Mutating an antibody Fv against a bacterial HicA-like toxin

The target, a HicA-like toxin: MPSNHPNKHIREAICYAQSQGWTVTKAGPRAHIWGTLLCPRHTREGCRVRVMSTPRNPQSHARDIRRYVDRCPHS

The starting Fv, with heavy (HC) and light (LC) chains each numbered sequentially: VH: EVQLVESGGGLVQPGGSLRLSCAASGFTYKYYQAHWVRQAPGKGLEWVAYIRSYSGSTYYADSVKGRFTISADTSKNTAYLQMNSLRAEDTAVYYCARIVYTPSPTTGLPIMFDYWGQGTLVTVSS VL: DIQMTQSPSSLSASVGDRVTITCRASQSISNLLAWYQQKPGKAPKLLIYSASSLASGVPSRFSGSRSGTDFTLTISSLQPEDFATYYCQQYDSNARTFGQGTKVEIK

This is the structural model for those sequences.
Amino acid sequence: MPSNHPNKHIREAICYAQSQGWTVTKAGPRAHIWGTLLCPRHTREGCRVRVMSTPRNPQSHARDIRRYVDRCPHS
Amino acid sequence: EVQLVESGGGLVQPGGSLRLSCAASGFTYKYYQAHWVRQAPGKGLEWVAYIRSYSGSTYYADSVKGRFTISADTSKNTAYLQMNSLRAEDTAVYYCARIVYTPSPTTGLPIMFDYWGQGTLVTVSS
Amino acid sequence: DIQMTQSPSSLSASVGDRVTITCRASQSISNLLAWYQQKPGKAPKLLIYSASSLASGVPSRFSGSRSGTDFTLTISSLQPEDFATYYCQQYDSNARTFGQGTKVEIK
């Protein structure tokens, strides 16, 4: 199921994360956060990345998401 | 339909070098991990190395660090293992594998898929 | 590296038996453990990932569980095609260490 994020670069970064075993949880407790990507550990000790709904620089945010995924050993 | 085929194994003297190749066909995933796993005769599996296809990040078992190099040429759908300074204890069948996740269409939870080659024998002997 | 201690090293069982194989991790690895099956002369095949998730196409008689750092693979009713060697592998760290293996033989 493709993500429904409005930005195409962020959608592709979420798709990349999912290809590496990460899961999406929508509607975090904070305002203006679209959702959270959780690494396969699925714990507080695991890797996680908050995905902003309207980041100032979407391409930079997408690149940061990919970097978090790449640095995680848990897949 | 997906096939991984290792090649490059053989007999080599201690201190020598070999380069293993793992060619994939029918494999169309852009993002994956490529692994090498070895098995000495009559022994268990030992993980050797992996590479992330997108970033090119590499990781090695302590037993091979500094001697082995994993690489990938995504345009040829092929991964490699360059083995230098070979030792008798490196004698094994070497398997290549690819690991990919896809989200379940119903739950969104990740499903892990594994693909393996048939193995290629490396013998390090005087 | 994280050590995976697998037991038993071998066992003999009859078709229809319930078979249990265990792995213990030397430290917490969360649920990041896979089980593989390997038949003689063949490459390994994934059975279980994330400690308890069944891989695609794997029969439901296979199941996995976790209690702390102890992990269990269970075959509820052993079939002739299940005689093989089974390995656990942790993937919480980049060094994806395997257990030593458990050979399941026909009695």

All structures here were modeled, and every effect on binding should be read as a prediction drawn from them.

The first trial changed HC proline 110 to isoleucine, which the calculation strongly disfavored. The proline had rested against Gly21 and Thr23 of the toxin, and the variant could not be placed on the target with confidence. Proline restricts the backbone, so it may have held the CDR-H3 loop in shape as well as providing a compact contact. The starting design remained the current lead.

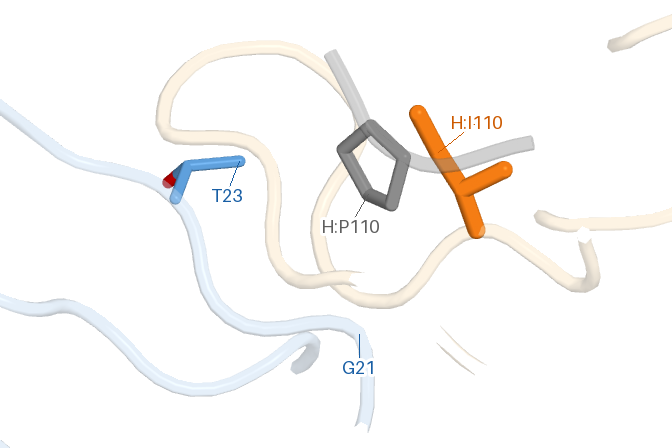
HC proline 110 to isoleucine, overlaid on the earlier pose near Gly21 and Thr23, with the old side chain gray, the new one orange and target residues blue. Here and below, any dashes link polar atoms that lie close in one sampled model; the text goes by what most predictions agree on, which may be fewer bonds.

The second trial paired HC tyrosine 101 to leucine with LC serine 30 to glutamine. It was predicted to weaken binding and was dropped. Leucine still touched the target's Gln20, Gly21 and Ser75, but lost the packing and the backbone hydrogen bond that tyrosine had made with Ser19. Glutamine reached the target's Thr43 while giving up serine's bond to the Arg41 backbone. HC Tyr31 also lost its bond to the toxin's Glu12. Either mutation could have been responsible.

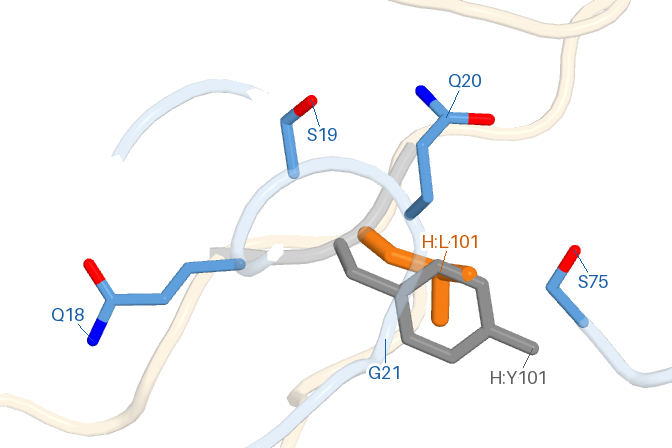
HC tyrosine 101 to leucine beside target Ser19, Gln20, Gly21 and Ser75.

In the third trial, HC tyrosine 101 to phenylalanine left predicted binding about the same and was not kept. Phenylalanine preserved the backbone bond to the target's Ser19 and the packing against Ser19, Gln20, Gly21 and Ser75. The hydroxyl therefore seemed dispensable so long as the ring remained.

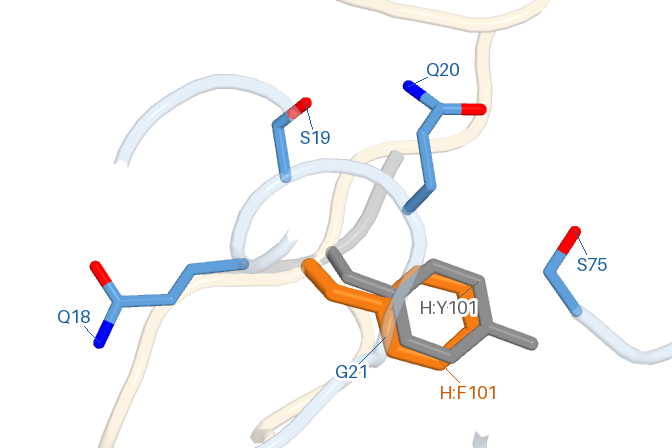
HC tyrosine 101 to phenylalanine beside target Ser19, Gln20, Gly21 and Ser75.

The fourth trial combined LC serine 28 to aspartate with LC isoleucine 29 to leucine, and the calculation showed no clear preference. Both original residues had only grazed the target's Arg41. Leucine did likewise, while aspartate formed a salt bridge with it and added a hydrogen bond through its own backbone. Exposed ion pairs often gain little over contact with water, which may explain the indifference. Neither mutation was retained.

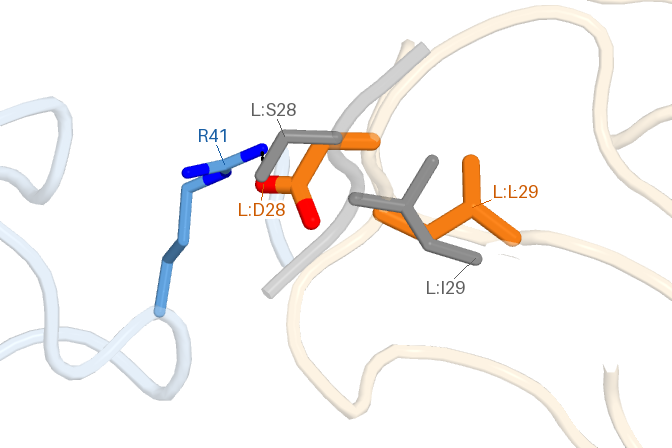
LC serine 28 to aspartate and isoleucine 29 to leucine near target Arg41.

The fifth trial, LC serine 30 to aspartate, was predicted to strengthen binding and became the current lead. Serine had touched the target's Arg41 and bonded to its backbone. Aspartate lay against both Arg41 and Thr43 and bonded to the backbone of His42 instead. The earlier glutamine had also reached Thr43, but without that bond. A short carboxylate, well suited to accepting a backbone hydrogen bond, probably fitted this loop better. Elsewhere, HC Arg52 and HC Tyr59 gained contacts with the target's Asp70.

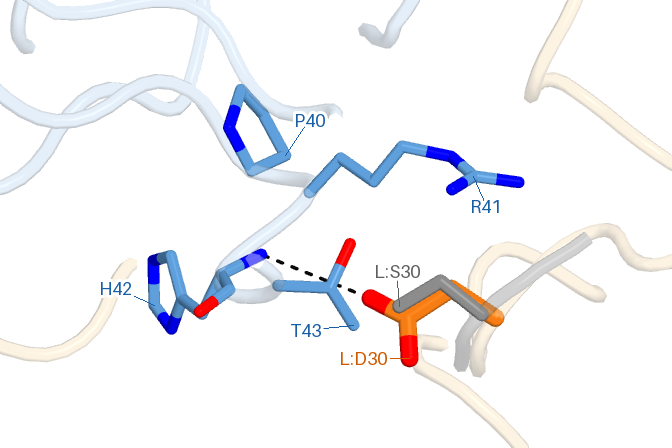
LC serine 30 to aspartate against target Arg41, His42 and Thr43.

HC glutamine 33 to arginine and LC serine 93 to glycine made up the sixth trial. By the model, this variant was less likely to bind, and it was set aside. Arginine kept glutamine's bonds to the target's Gln20 and Ser75 and added one to the Ser75 backbone. Glycine made a backbone bond with the target's Pro73, which serine had hardly reached. However, HC Arg52 lost its bond to Gln20, and HC Ser55 and HC Tyr59 lost theirs to Asp70. The disturbance to this polar network may have outweighed the local gains.

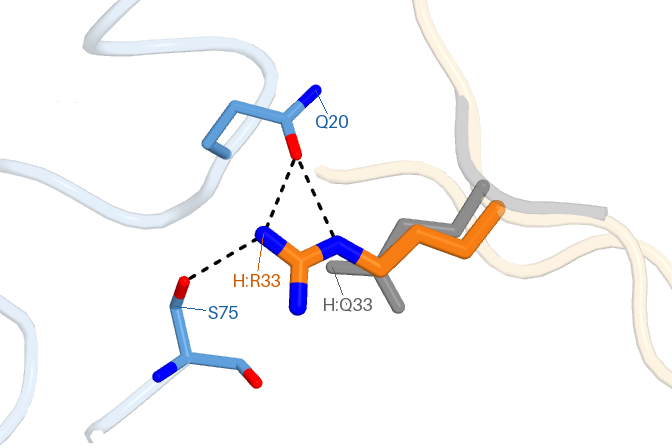
HC glutamine 33 to arginine near target Gln20 and Ser75.

The seventh trial joined LC serine 28 to asparagine with LC leucine 32 to aspartate and was predicted to weaken binding sharply. No reliable complex emerged, and the pair was discarded. In the current lead, the serine's backbone bonded to the target's Arg41, and the leucine nestled against Pro40, Arg41 and His74. Burying a charge in place of that nonpolar contact would plausibly be costly, although the asparagine could have contributed.

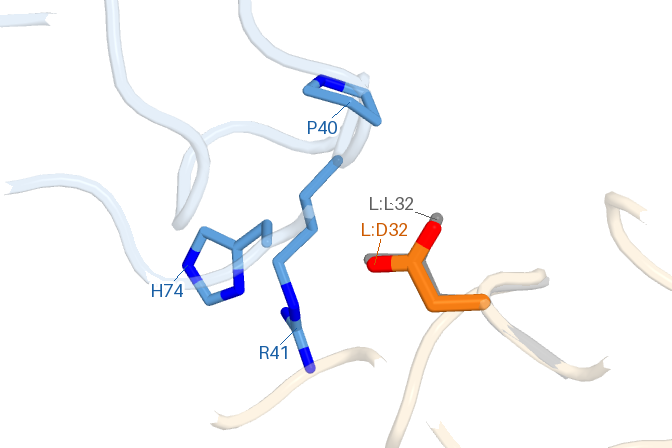
LC leucine 32 to aspartate, overlaid on the earlier pose near target Pro40, Arg41 and His74.

In the eighth trial, LC isoleucine 29 to glutamate with LC aspartate 92 to glutamate was heavily disfavored and went no further. LC Asp92 had packed and formed a salt bridge with the target's Arg41 while bonding to His74 through both side chain and backbone. The longer glutamate retained only the salt bridge. LC Glu29 also paired with Arg41, but came close to the like charge of the target's Glu45. Charge pairing apparently could not make up for that repulsion and the lost bonds.

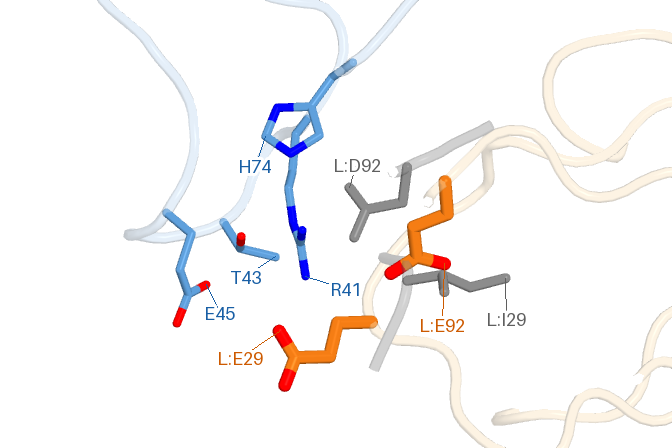
LC aspartate 92 and isoleucine 29, each to glutamate, near target Arg41, Glu45 and His74.

The ninth trial introduced HC serine 57 to tyrosine and LC asparagine 94 to serine. The calculation favored the pair, and both entered the current lead. Tyrosine packed against the target's Asp70, which the small serine had scarcely reached, whereas LC Ser94 largely gave up asparagine's contact with the target's Pro73. HC Arg52 gained a bond to the Asp70 backbone, though hydrogen bonds were lost elsewhere. The broader cover from the ring is a plausible explanation, but neither mutation was tested alone.

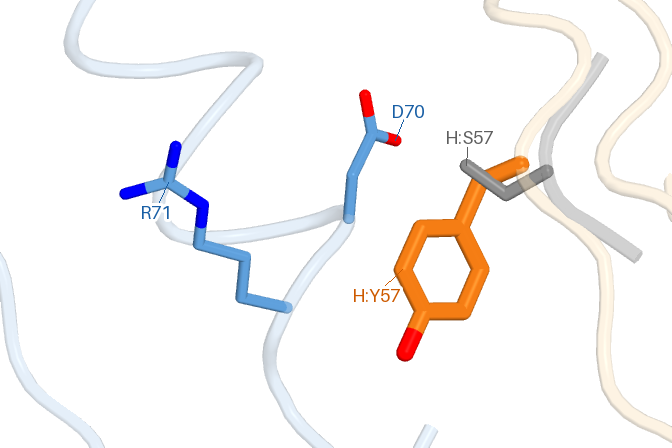
HC serine 57 to tyrosine beside target Asp70 and Arg71.

With HC proline 105 to alanine and LC leucine 32 to tyrosine, the tenth trial gave a variant much less likely to bind, by the model. The proline had only brushed the target's Met1, and alanine made no lasting contact. Tyrosine bonded to the backbone of the target's Pro40 but lost leucine's packing against His74, and LC Arg96 lost its bond to the Pro73 backbone. The ring may have fitted poorly, or the loss of proline may have loosened CDR-H3. The current lead stood.

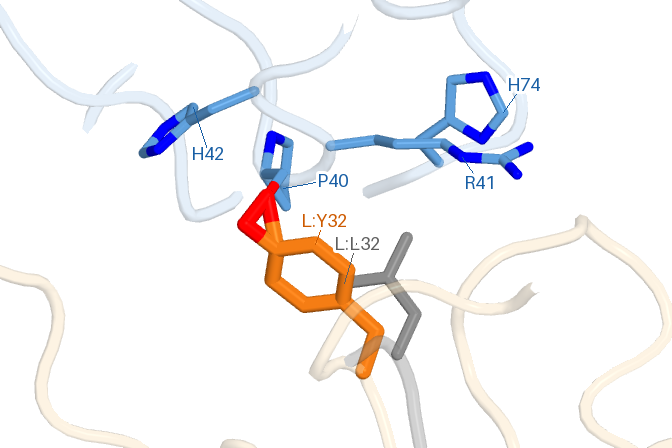
LC leucine 32 to tyrosine near target Pro40, Arg41 and His74.

The eleventh trial changed LC aspartate 92 to tryptophan and LC arginine 96 to phenylalanine, greatly weakening predicted binding. The variant had no dependable pose and was abandoned. Aspartate had linked the target's Arg41 and His74, and arginine had bonded to the backbones of Pro73 and Ser75. Bulky rings probably could not replace these polar partners.

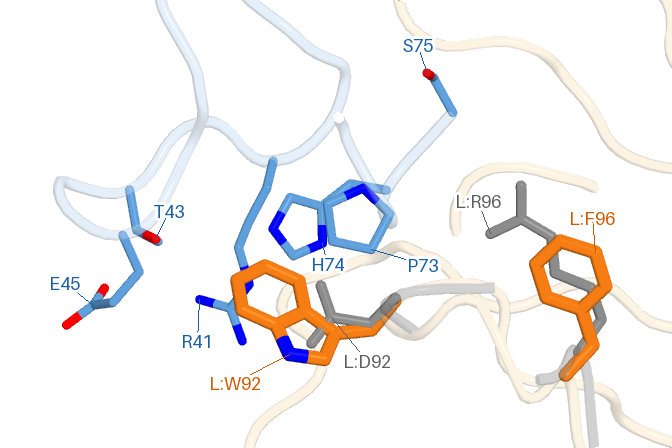
LC aspartate 92 to tryptophan and arginine 96 to phenylalanine, overlaid on the earlier pose near target Arg41, Pro73, His74 and Ser75.

For the twelfth trial, HC tyrosine 32 to valine with HC serine 55 to threonine, predicted binding was essentially unchanged. Position 32 remained at the fringe of the target's Gln20. Threonine kept serine's bond to the target's Asp70, added one to Tyr16, and packed against Tyr16, Arg66 and Asp70. Meanwhile HC Lys30 and HC Tyr31 lost their polar links to the toxin's Glu12. Gains and losses may have cancelled, and the pair was not adopted.

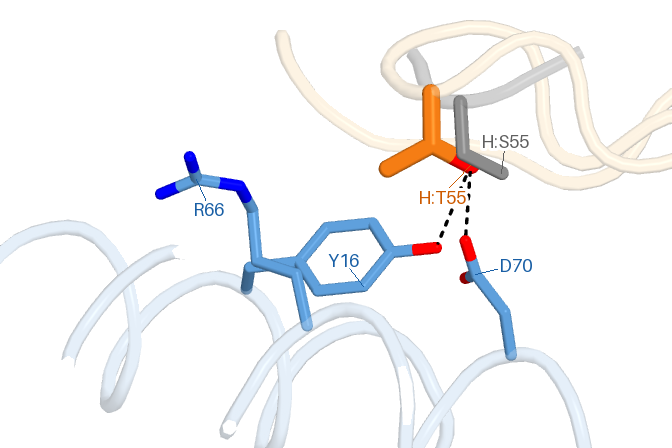
HC serine 55 to threonine among target Tyr16, Arg66 and Asp70.

The calculation strongly disfavored the thirteenth trial, HC glycine 108 to tyrosine, which was left behind. Glycine had made only a glancing contact with the target's Thr23, yet the variant yielded no trustworthy pose. The loop may have needed glycine's backbone freedom, or lacked room for a ring.

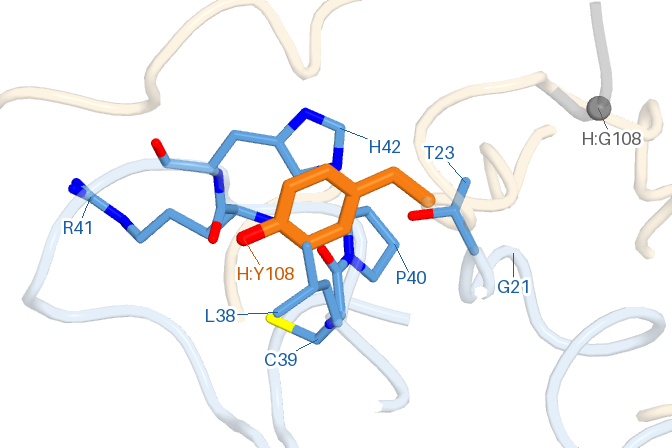
HC glycine 108 to tyrosine, overlaid on the earlier pose near target Gly21, Thr23 and Pro40.

The fourteenth trial, HC tyrosine 54 to tryptophan with LC aspartate 92 to lysine, was predicted to weaken binding severely and was rejected. The Fv adopted a different pose, in which tryptophan kept tyrosine's packing on the target's Tyr16 and Arg66 and also bonded to Asp70. Lysine lost aspartate's links to the target's Arg41 and His74, touching only Ser75. Reversing the charge beside Arg41 was a likely cause, though the tryptophan was not tested separately.

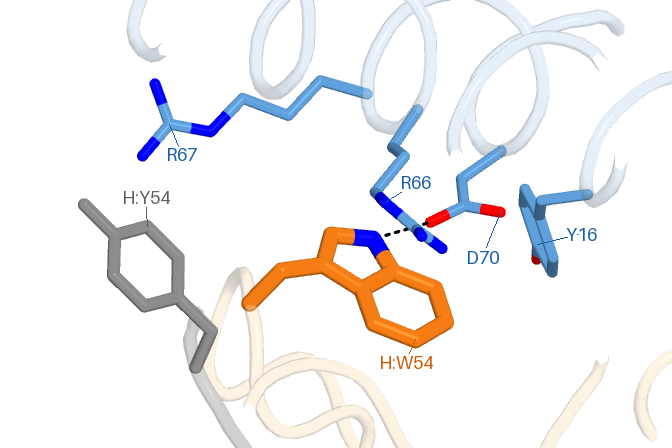
HC tyrosine 54 to tryptophan near target Tyr16, Arg66 and Asp70, with the old binder overlaid on the new pose.

In the fifteenth trial, LC tyrosine 91 to arginine made the Fv more likely to bind, by the model, and joined the current lead. Both side chains only skimmed the target's Pro73 and His74, and the added packing of HC Tyr31 against the toxin's Glu12 lay elsewhere. The contacts did not explain this result.

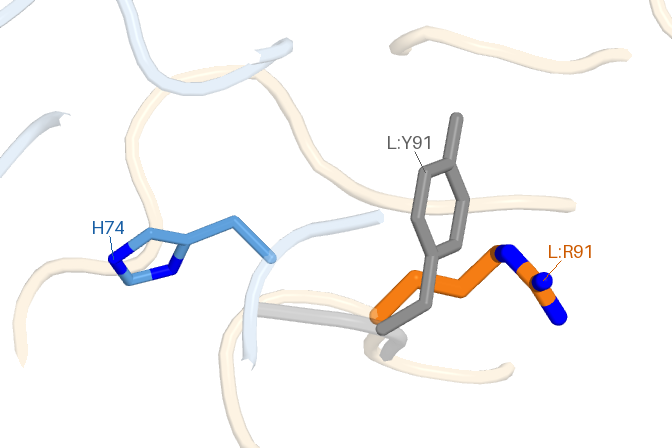
LC tyrosine 91 to arginine near target His74.

The sixteenth trial combined HC threonine 102 to serine with HC leucine 109 to asparagine, and was neither favored nor disfavored. Position 102 had no persistent target contact with either residue, and position 109 stayed at the edge of the target's Thr23. The current lead was retained.

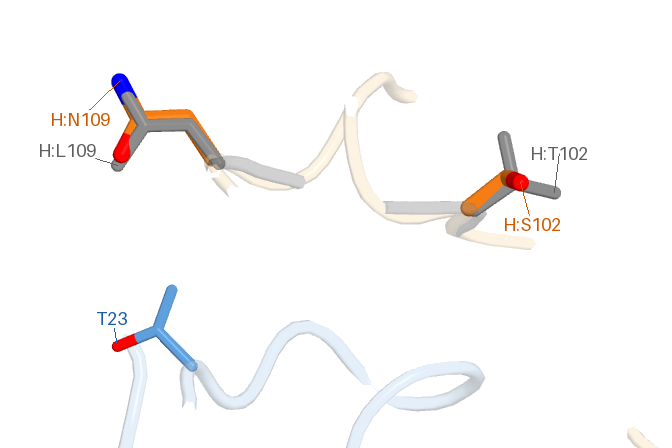
HC leucine 109 to asparagine and threonine 102 to serine, shown with target Thr23.

The seventeenth trial took HC leucine 109 to asparagine alone. It too made little difference to predicted binding and was not kept. Like leucine, asparagine hardly met the target's Thr23, suggesting that this position tolerated either a nonpolar or a polar side chain.

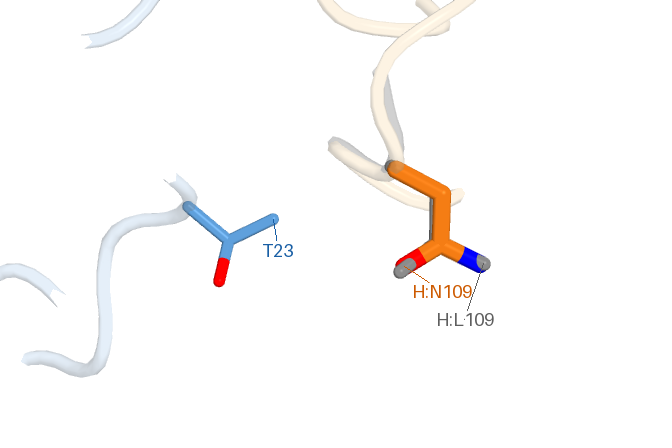
HC leucine 109 to asparagine near target Thr23.

The best design overall came from the fifteenth trial and was strongly favored over the start, with a confidently modeled interface. It carried HC serine 57 to tyrosine, LC serine 30 to aspartate, LC tyrosine 91 to arginine and LC asparagine 94 to serine.

Its sequence was: VH: EVQLVESGGGLVQPGGSLRLSCAASGFTYKYYQAHWVRQAPGKGLEWVAYIRSYSGYTYYADSVKGRFTISADTSKNTAYLQMNSLRAEDTAVYYCARIVYTPSPTTGLPIMFDYWGQGTLVTVSS VL: DIQMTQSPSSLSASVGDRVTITCRASQSIDNLLAWYQQKPGKAPKLLIYSASSLASGVPSRFSGSRSGTDFTLTISSLQPEDFATYYCQQRDSSARTFGQGTKVEIK

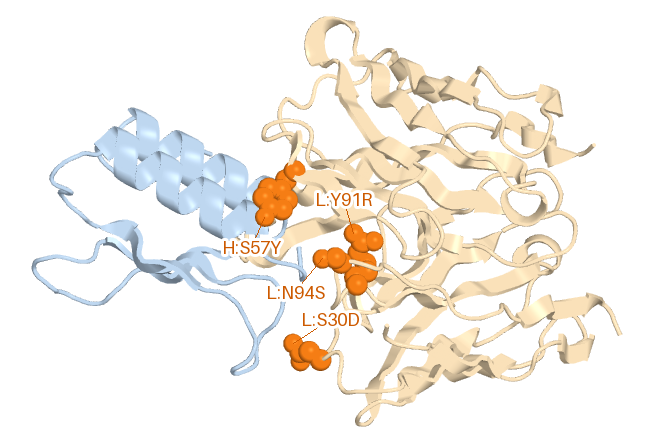
The whole final complex, with the target pale blue, the binder pale orange and side chains that differ from the start as orange spheres.

Around the target's Pro40 to Thr43 loop and its C-terminal tail, the predictions favored short acids at LC 30 and LC 92, with a nonpolar leucine at LC 32. The tail's backbone was met by LC Arg96, and arginine was preferred to tyrosine at LC 91 for unclear reasons. Along the target's helices, the favored design used a polar network from HC Gln33, Arg52, Ser55 and Tyr59 to reach Gln20, Asp70 and Ser75, while HC Lys30 and Tyr31 engaged Glu12. Rings at HC 31, 54 and 57 covered the helical surface, and either tyrosine or phenylalanine served at HC 101.

The predictions argued against replacing HC Pro110 with isoleucine or HC Gly108 with tyrosine. Less certainly, because these mutations came in pairs, they discouraged a charge or ring at LC 32, a longer, aromatic or positive residue at LC 92, and an acid near the target's Glu45. Added contacts brought no predicted benefit in several variants that lost established hydrogen bonds, so the calculation generally favored extending the interface while preserving its polar anchors and loop shape.